The target was an Hcp1 family type VI secretion system effector.

Target sequence: MPIYMQLDGVPGDATHETHREWMDIETLHWNVARNMNTQAGSTANREASEPTVSEVVLTKVTDSSSTKLFAEACTGRTGKLCTIHLVTTGNPGDTYVEYKLTNTLVSNYSVDTSGDRPVETIRLNFTKMEVKYIPHDENHSPQSPMIASYDLTTTKAA

Starting binder sequence: SRAEDEEMFRENVRFLKKRLSPKAYKDLLEAAESSKSIAEFGDNAAAVFAKHPTKHSEPMAIVFNMSLLNAERYWKSGSEAAEFMKKN

All structures and effects reported here were computed, so they are plausible predictions that no experiment has checked.

Design 1 introduced E4A, R19Y, E58A and Y74H into the starting binder and was predicted to boost binding greatly. Only position 19, in helix 1, contacted the target, with arginine and tyrosine both resting against target P135. An aromatic ring may suit proline better, and alanines may stabilize helices 1 and 4, but no substitution was isolated. The gain came despite some lost contacts, including a hydrogen bond from binder R73 to target Y150. This design became the incumbent, the best so far and the basis for further substitutions.

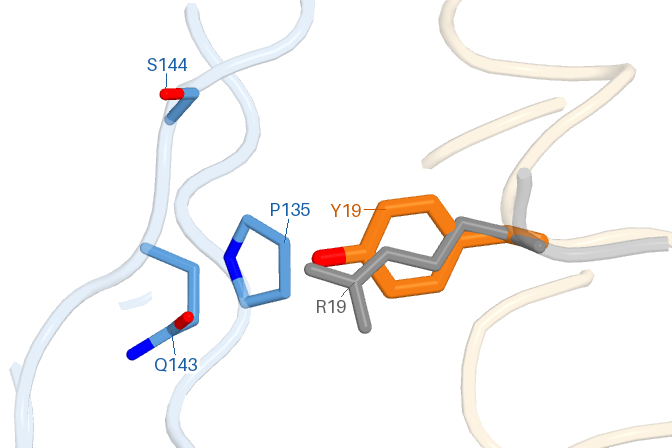
R19Y near target P135, Q143 and S144, with the old side chain gray, the new one orange and target residues blue. Only one of the repeated predictions is pictured each time, with dashes for its possible hydrogen bonds; the discussion ignores those that don't recur across predictions.

Design 2 made the single substitution A81I and ranked far lower than the incumbent. Neither residue at this helix 5 position kept contact with the target, so the interface offered no explanation. The bulkier, β-branched isoleucine may have disturbed the binder's own fold.

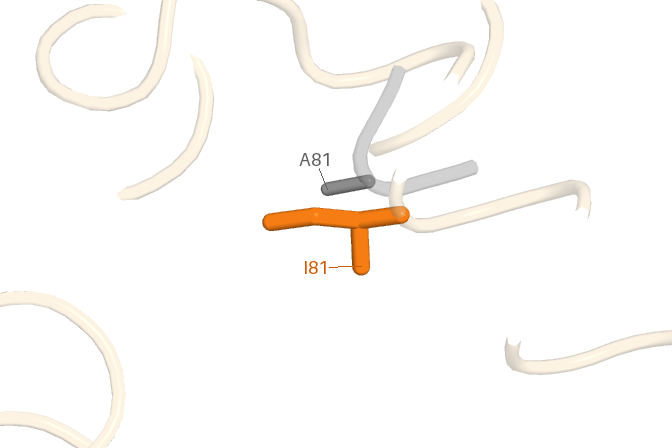
A81I, with no target residue close enough to draw.

Design 3 carried I62T alone, and its predicted affinity was much lower. In helix 4, isoleucine had grazed target W30 and V131, whereas threonine made no lasting contact. Binder M66 also lost target W30 and binder M60 lost target Y133, although binder M8 gained target I147. In this background, the smaller, more polar residue seemed to loosen the fit of its neighbors.

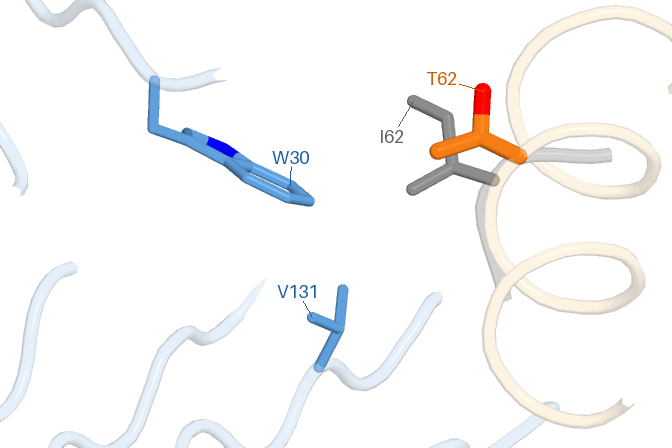
I62T beside target W30 and V131.

Design 4 combined N12I, S67I and R73Q and was predicted to weaken binding. In helix 1, N12 had lain against target M146 and hydrogen-bonded to the backbone of target I147. Isoleucine kept the first contact but had no polar group for the second. In helix 4, I67 pressed more firmly on target A148 than serine had, while Q73 only brushed target Y150. Binder L16 and F64 lost target M146, suggesting that the added hydrophobicity did not make up for a poorer fit.

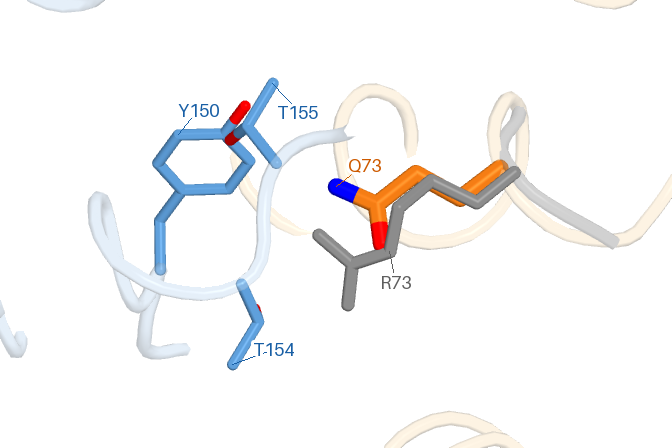
R73Q near target Y150, T154 and T155.

Design 5, with Y19F, H56K, S67N and R73E, ranked far lower. The model could not place it reliably on the target, leaving no new contacts to interpret. H56K removed a helix 4 ring that had both leaned on and hydrogen-bonded to target Y133, and R73E reversed a charge near target Y150 and T154. Either could have mattered, but the substitutions could not be separated.

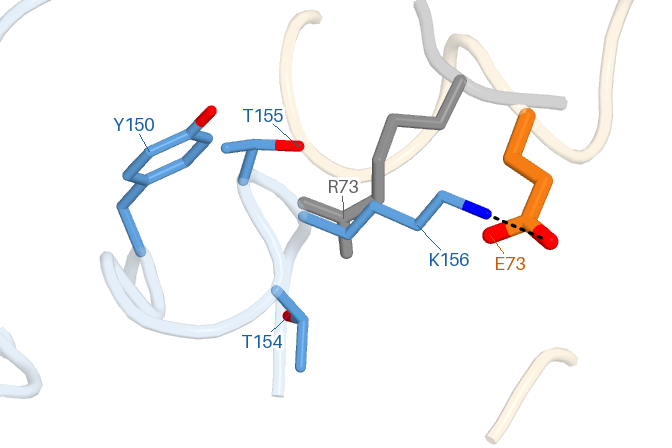
R73E with target Y150, T154, T155 and K156.

Design 6 brought together F15W, K55F, S67N and L69P and was predicted to be strongly deleterious. Its position on the target was also uncertain. Binder L69 had rested against target V32, P51 and Y150, and proline, which cannot donate a backbone hydrogen bond, may have distorted helix 4 there. Tryptophan may also have crowded the site that F15, in helix 1, occupied among target Y133, P135, P145 and M146.

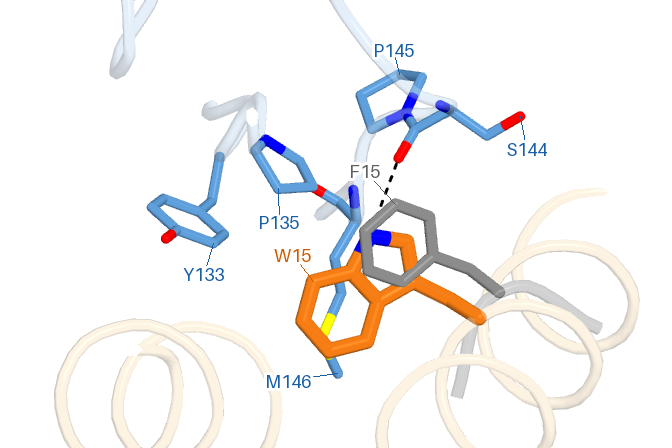
F15W among target Y133, P135, S144, P145 and M146.

For design 7, containing F15L, P59A, N70L and E72D, predicted affinity was far lower. Of the phenylalanine's partners, L15 retained only target M146. In helix 4, L70 traded a hydrogen bond to the backbone of target S149 for contact with target Y150, and binder H56 lost its hydrogen bond to target Y133. There were gains too: A59 reached target Y96, D72 formed a salt bridge with target R34, and binder Y19 bonded to the backbone of target S144. These apparently did not offset the lost ring and hydrogen bonds.

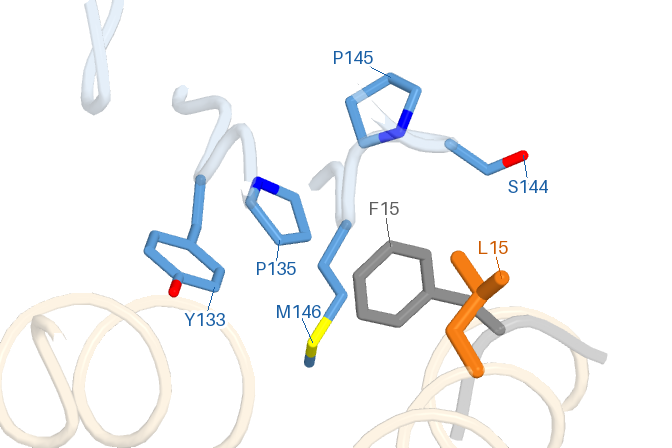
F15L among target Y133, P135, S144, P145 and M146.

Design 8 contained Y25F, I62T and R73K and was predicted to diminish binding sharply. Position 25, in helix 2, stayed off the interface. T62 only skimmed target W30, while K73 lay against target Y150 and hydrogen-bonded to target T154. As in design 3, binder M60 lost target Y133 and binder M66 lost target W30, which made the shared I62T the likeliest cause.

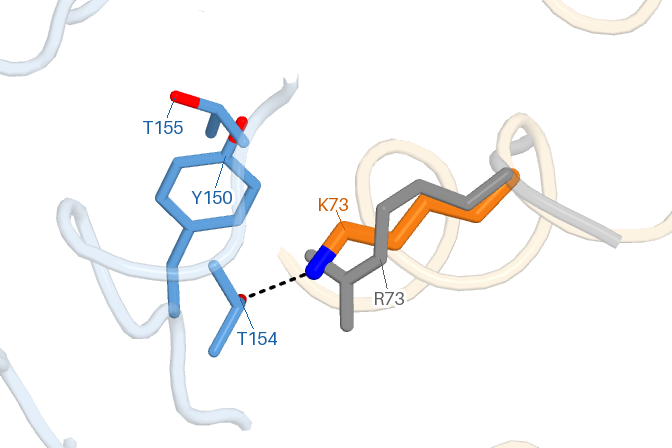
R73K near target Y150, T154 and T155.

Design 9 tested R73K by itself, and the substitution was predicted to be neutral. Arginine had lightly touched target Y150, T154 and T155, while lysine settled against Y150. Either long, basic side chain seemed acceptable, which argued against R73K as the source of design 8's decline. The incumbent kept its arginine.

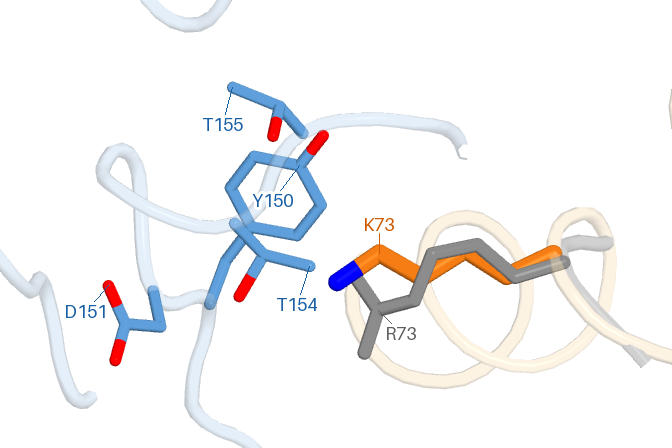
R73K with target Y150, D151, T154 and T155.

Design 10 made only F15I and was predicted to weaken binding. Isoleucine kept target M146 and picked up target S144, but gave up target Y133, P135 and P145. Binder M8 also lost target S149, and binder F64 lost target M146. Together with design 7, this suggested that hydrophobicity alone was insufficient: phenylalanine's flat ring spanned a tyrosine and proline surface that smaller aliphatic groups could not cover.

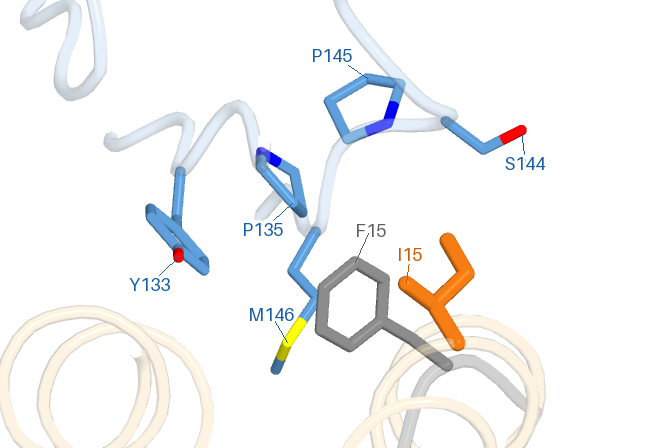
F15I among target Y133, P135, S144, P145 and M146.

Design 11, with N12Q, A39G, V63I and E80G, ranked much lower. Q12 preserved the hydrogen bond to the backbone of target I147, and I63, in helix 4, kept valine's contacts with target V131, M146, I147 and A148. However, binder M60 lost target Y133, binder F64 lost target M146, and position 39 lost a faint contact with target R34. The longer side chains may have nudged the binder out of place, or the glycines may have destabilized helices 3 and 5.

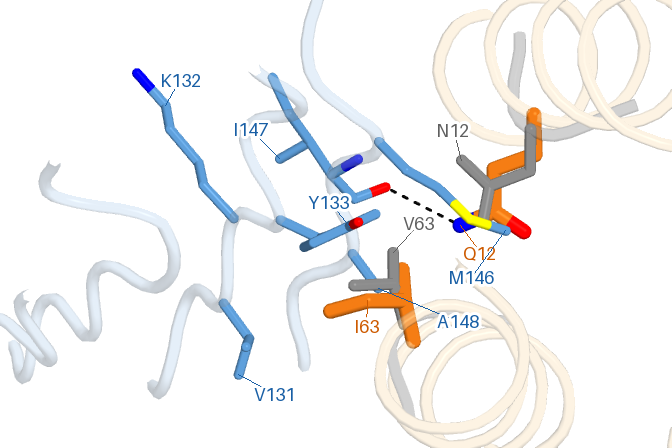
V63I and N12Q by target V131, Y133, M146, I147 and A148.

Design 12 combined Y19R, M66L, A71M and H74Y, and its predicted affinity was lower. R19 still met target P135, and positions 71 and 74 stayed clear of the target. L66 held on to target V131, A148, S149 and Y150 but no longer reached target W30 or M129, while binder H56 and P59 gained target Y96. Methionine's longer, flexible chain probably suited this broad hydrophobic patch better, though reversing two of design 1's substitutions could also have contributed.

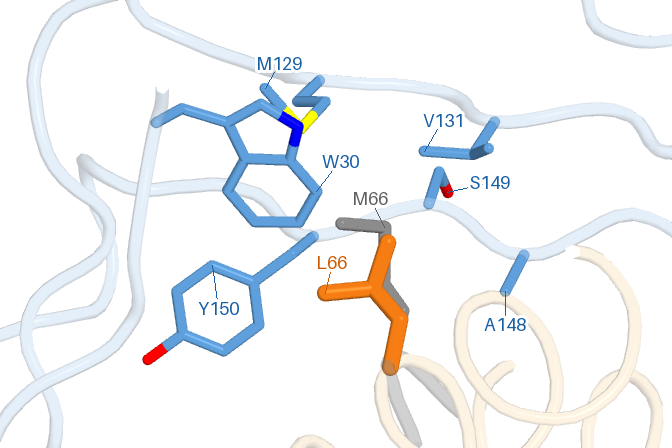
M66L against target W30, M129, V131, A148, S149 and Y150.

Design 13 carried N12F alone and was predicted to be highly deleterious. Phenylalanine still touched target M146 but could not hydrogen-bond to the backbone of target I147, and binder L16 and F64 both lost target M146. The same losses had accompanied N12I. A compact amide thus appeared to anchor helix 1 to the target strand while leaving room for neighboring side chains.

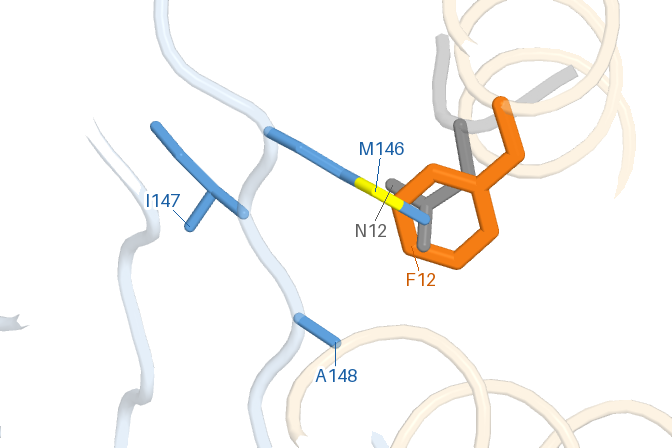
N12F beside target M146, I147 and A148.

Design 14 joined N12F with Y19R and H56M and again ranked far lower. No dependable binding arrangement emerged. N12F had already been costly alone, and methionine could not be expected to reproduce the hydrogen bond from binder H56 to target Y133, but the share of each substitution remained unknown.

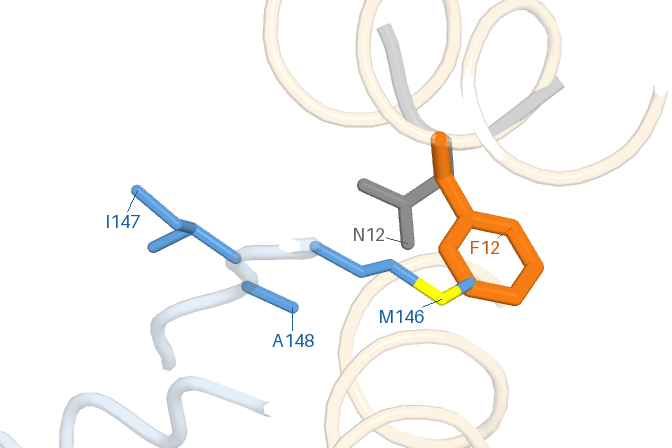
N12F near target M146, I147 and A148, with the variant overlaid on the earlier design's pose.

Design 15 made the single substitution E11D and was predicted to strengthen binding. Neither acid maintained contact with the target, so the contacts did not explain the gain. Shortening this helix 1 side chain, next to binder N12, may have acted indirectly. Design 15 became the incumbent.

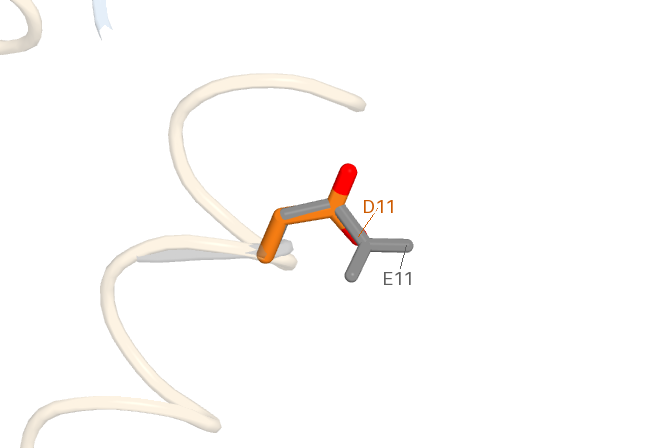
E11D, with no target residue near enough to show.

Design 16 added S1D, A4E, R14K and W75Y and was predicted to diminish binding greatly. None of these positions, in loops or helix 1, engaged the target before or after. Elsewhere, binder V63 gained target Y133, while binder M60 lost it and binder M66 lost target V131. The effect was presumably indirect, perhaps involving the extra negative charge at the binder's N-terminus, and the substitutions were not kept.

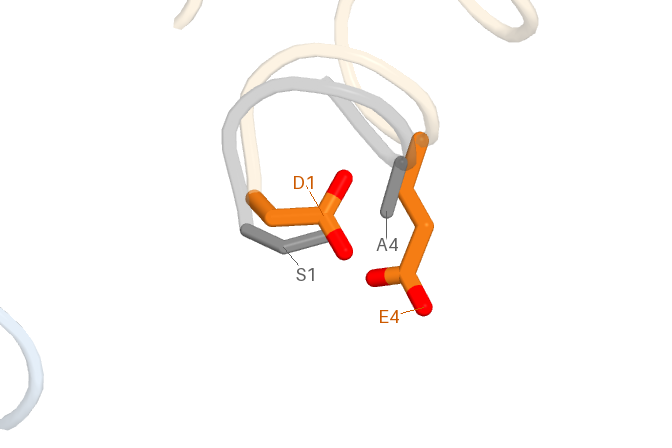
S1D and A4E, with no target residue within drawing range.

Design 17 combined I62T, S67A and W75Y and was predicted to be beneficial. T62 rested against target W30, as I62 had in the incumbent, A67 brushed target A148 as serine had, and Y75 stayed off the interface. Unlike in designs 3 and 8, binder M60 and M66 kept their contacts with target Y133 and W30. The effect of I62T therefore seemed to depend on its background, which now also included E11D. Alanine may have stabilized helix 4, but no single substitution could be credited. Design 17 became the incumbent.

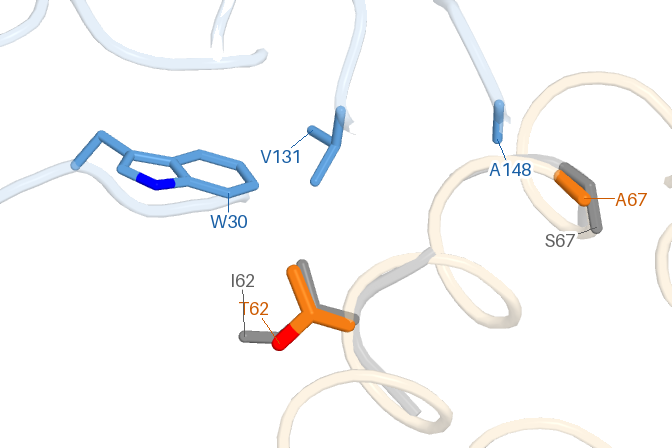
I62T and S67A near target W30, V131 and A148.

Design 17 was the best overall, ranking far higher than the start, with a confidently modelled interface. It carried E4A, E11D, R19Y, E58A, I62T, S67A, Y74H and W75Y.

Final binder sequence: SRAADEEMFRDNVRFLKKYLSPKAYKDLLEAAESSKSIAEFGDNAAAVFAKHPTKHSAPMATVFNMALLNAERHYKSGSEAAEFMKKN

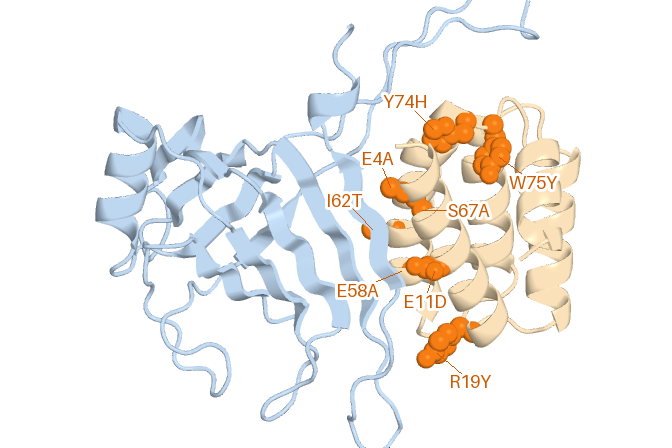
The final complex, with the target pale blue, the binder pale orange and side chains that differ from the start as orange spheres.

The predictions favored a binder whose helices 1 and 4 covered the target strand from M146 to Y150 and its hydrophobic surroundings. Binder L16, M60, V63 and F64 gathered around target M146, and binder L69 met target V32, P51 and Y150. Position 15 did best with phenylalanine against target Y133, P135 and P145. Less certainly, position 66 favored methionine, reaching target W30 and M129, and position 19 favored tyrosine against target P135.

The favored polar anchors were binder N12 and N70, bonded to the backbone at target I147 and S149, and binder H56, bonded to target Y133, although only position 12 was tested alone. At the edge, binder E72 paired with target R34, and position 73 accepted arginine or lysine near target Y150 and T154.

The predictions argued against hydrophobic replacements for binder N12, aliphatic replacements for F15 and added bulk at A81, and more tentatively against new prolines or glycines within the helices. Threonine at binder position 62 was favored only in a background that included D11, A67 and Y75. Positions away from the interface shifted predicted affinity in both directions, so the favored designs combined these contacts with a scaffold that appeared to hold them in place.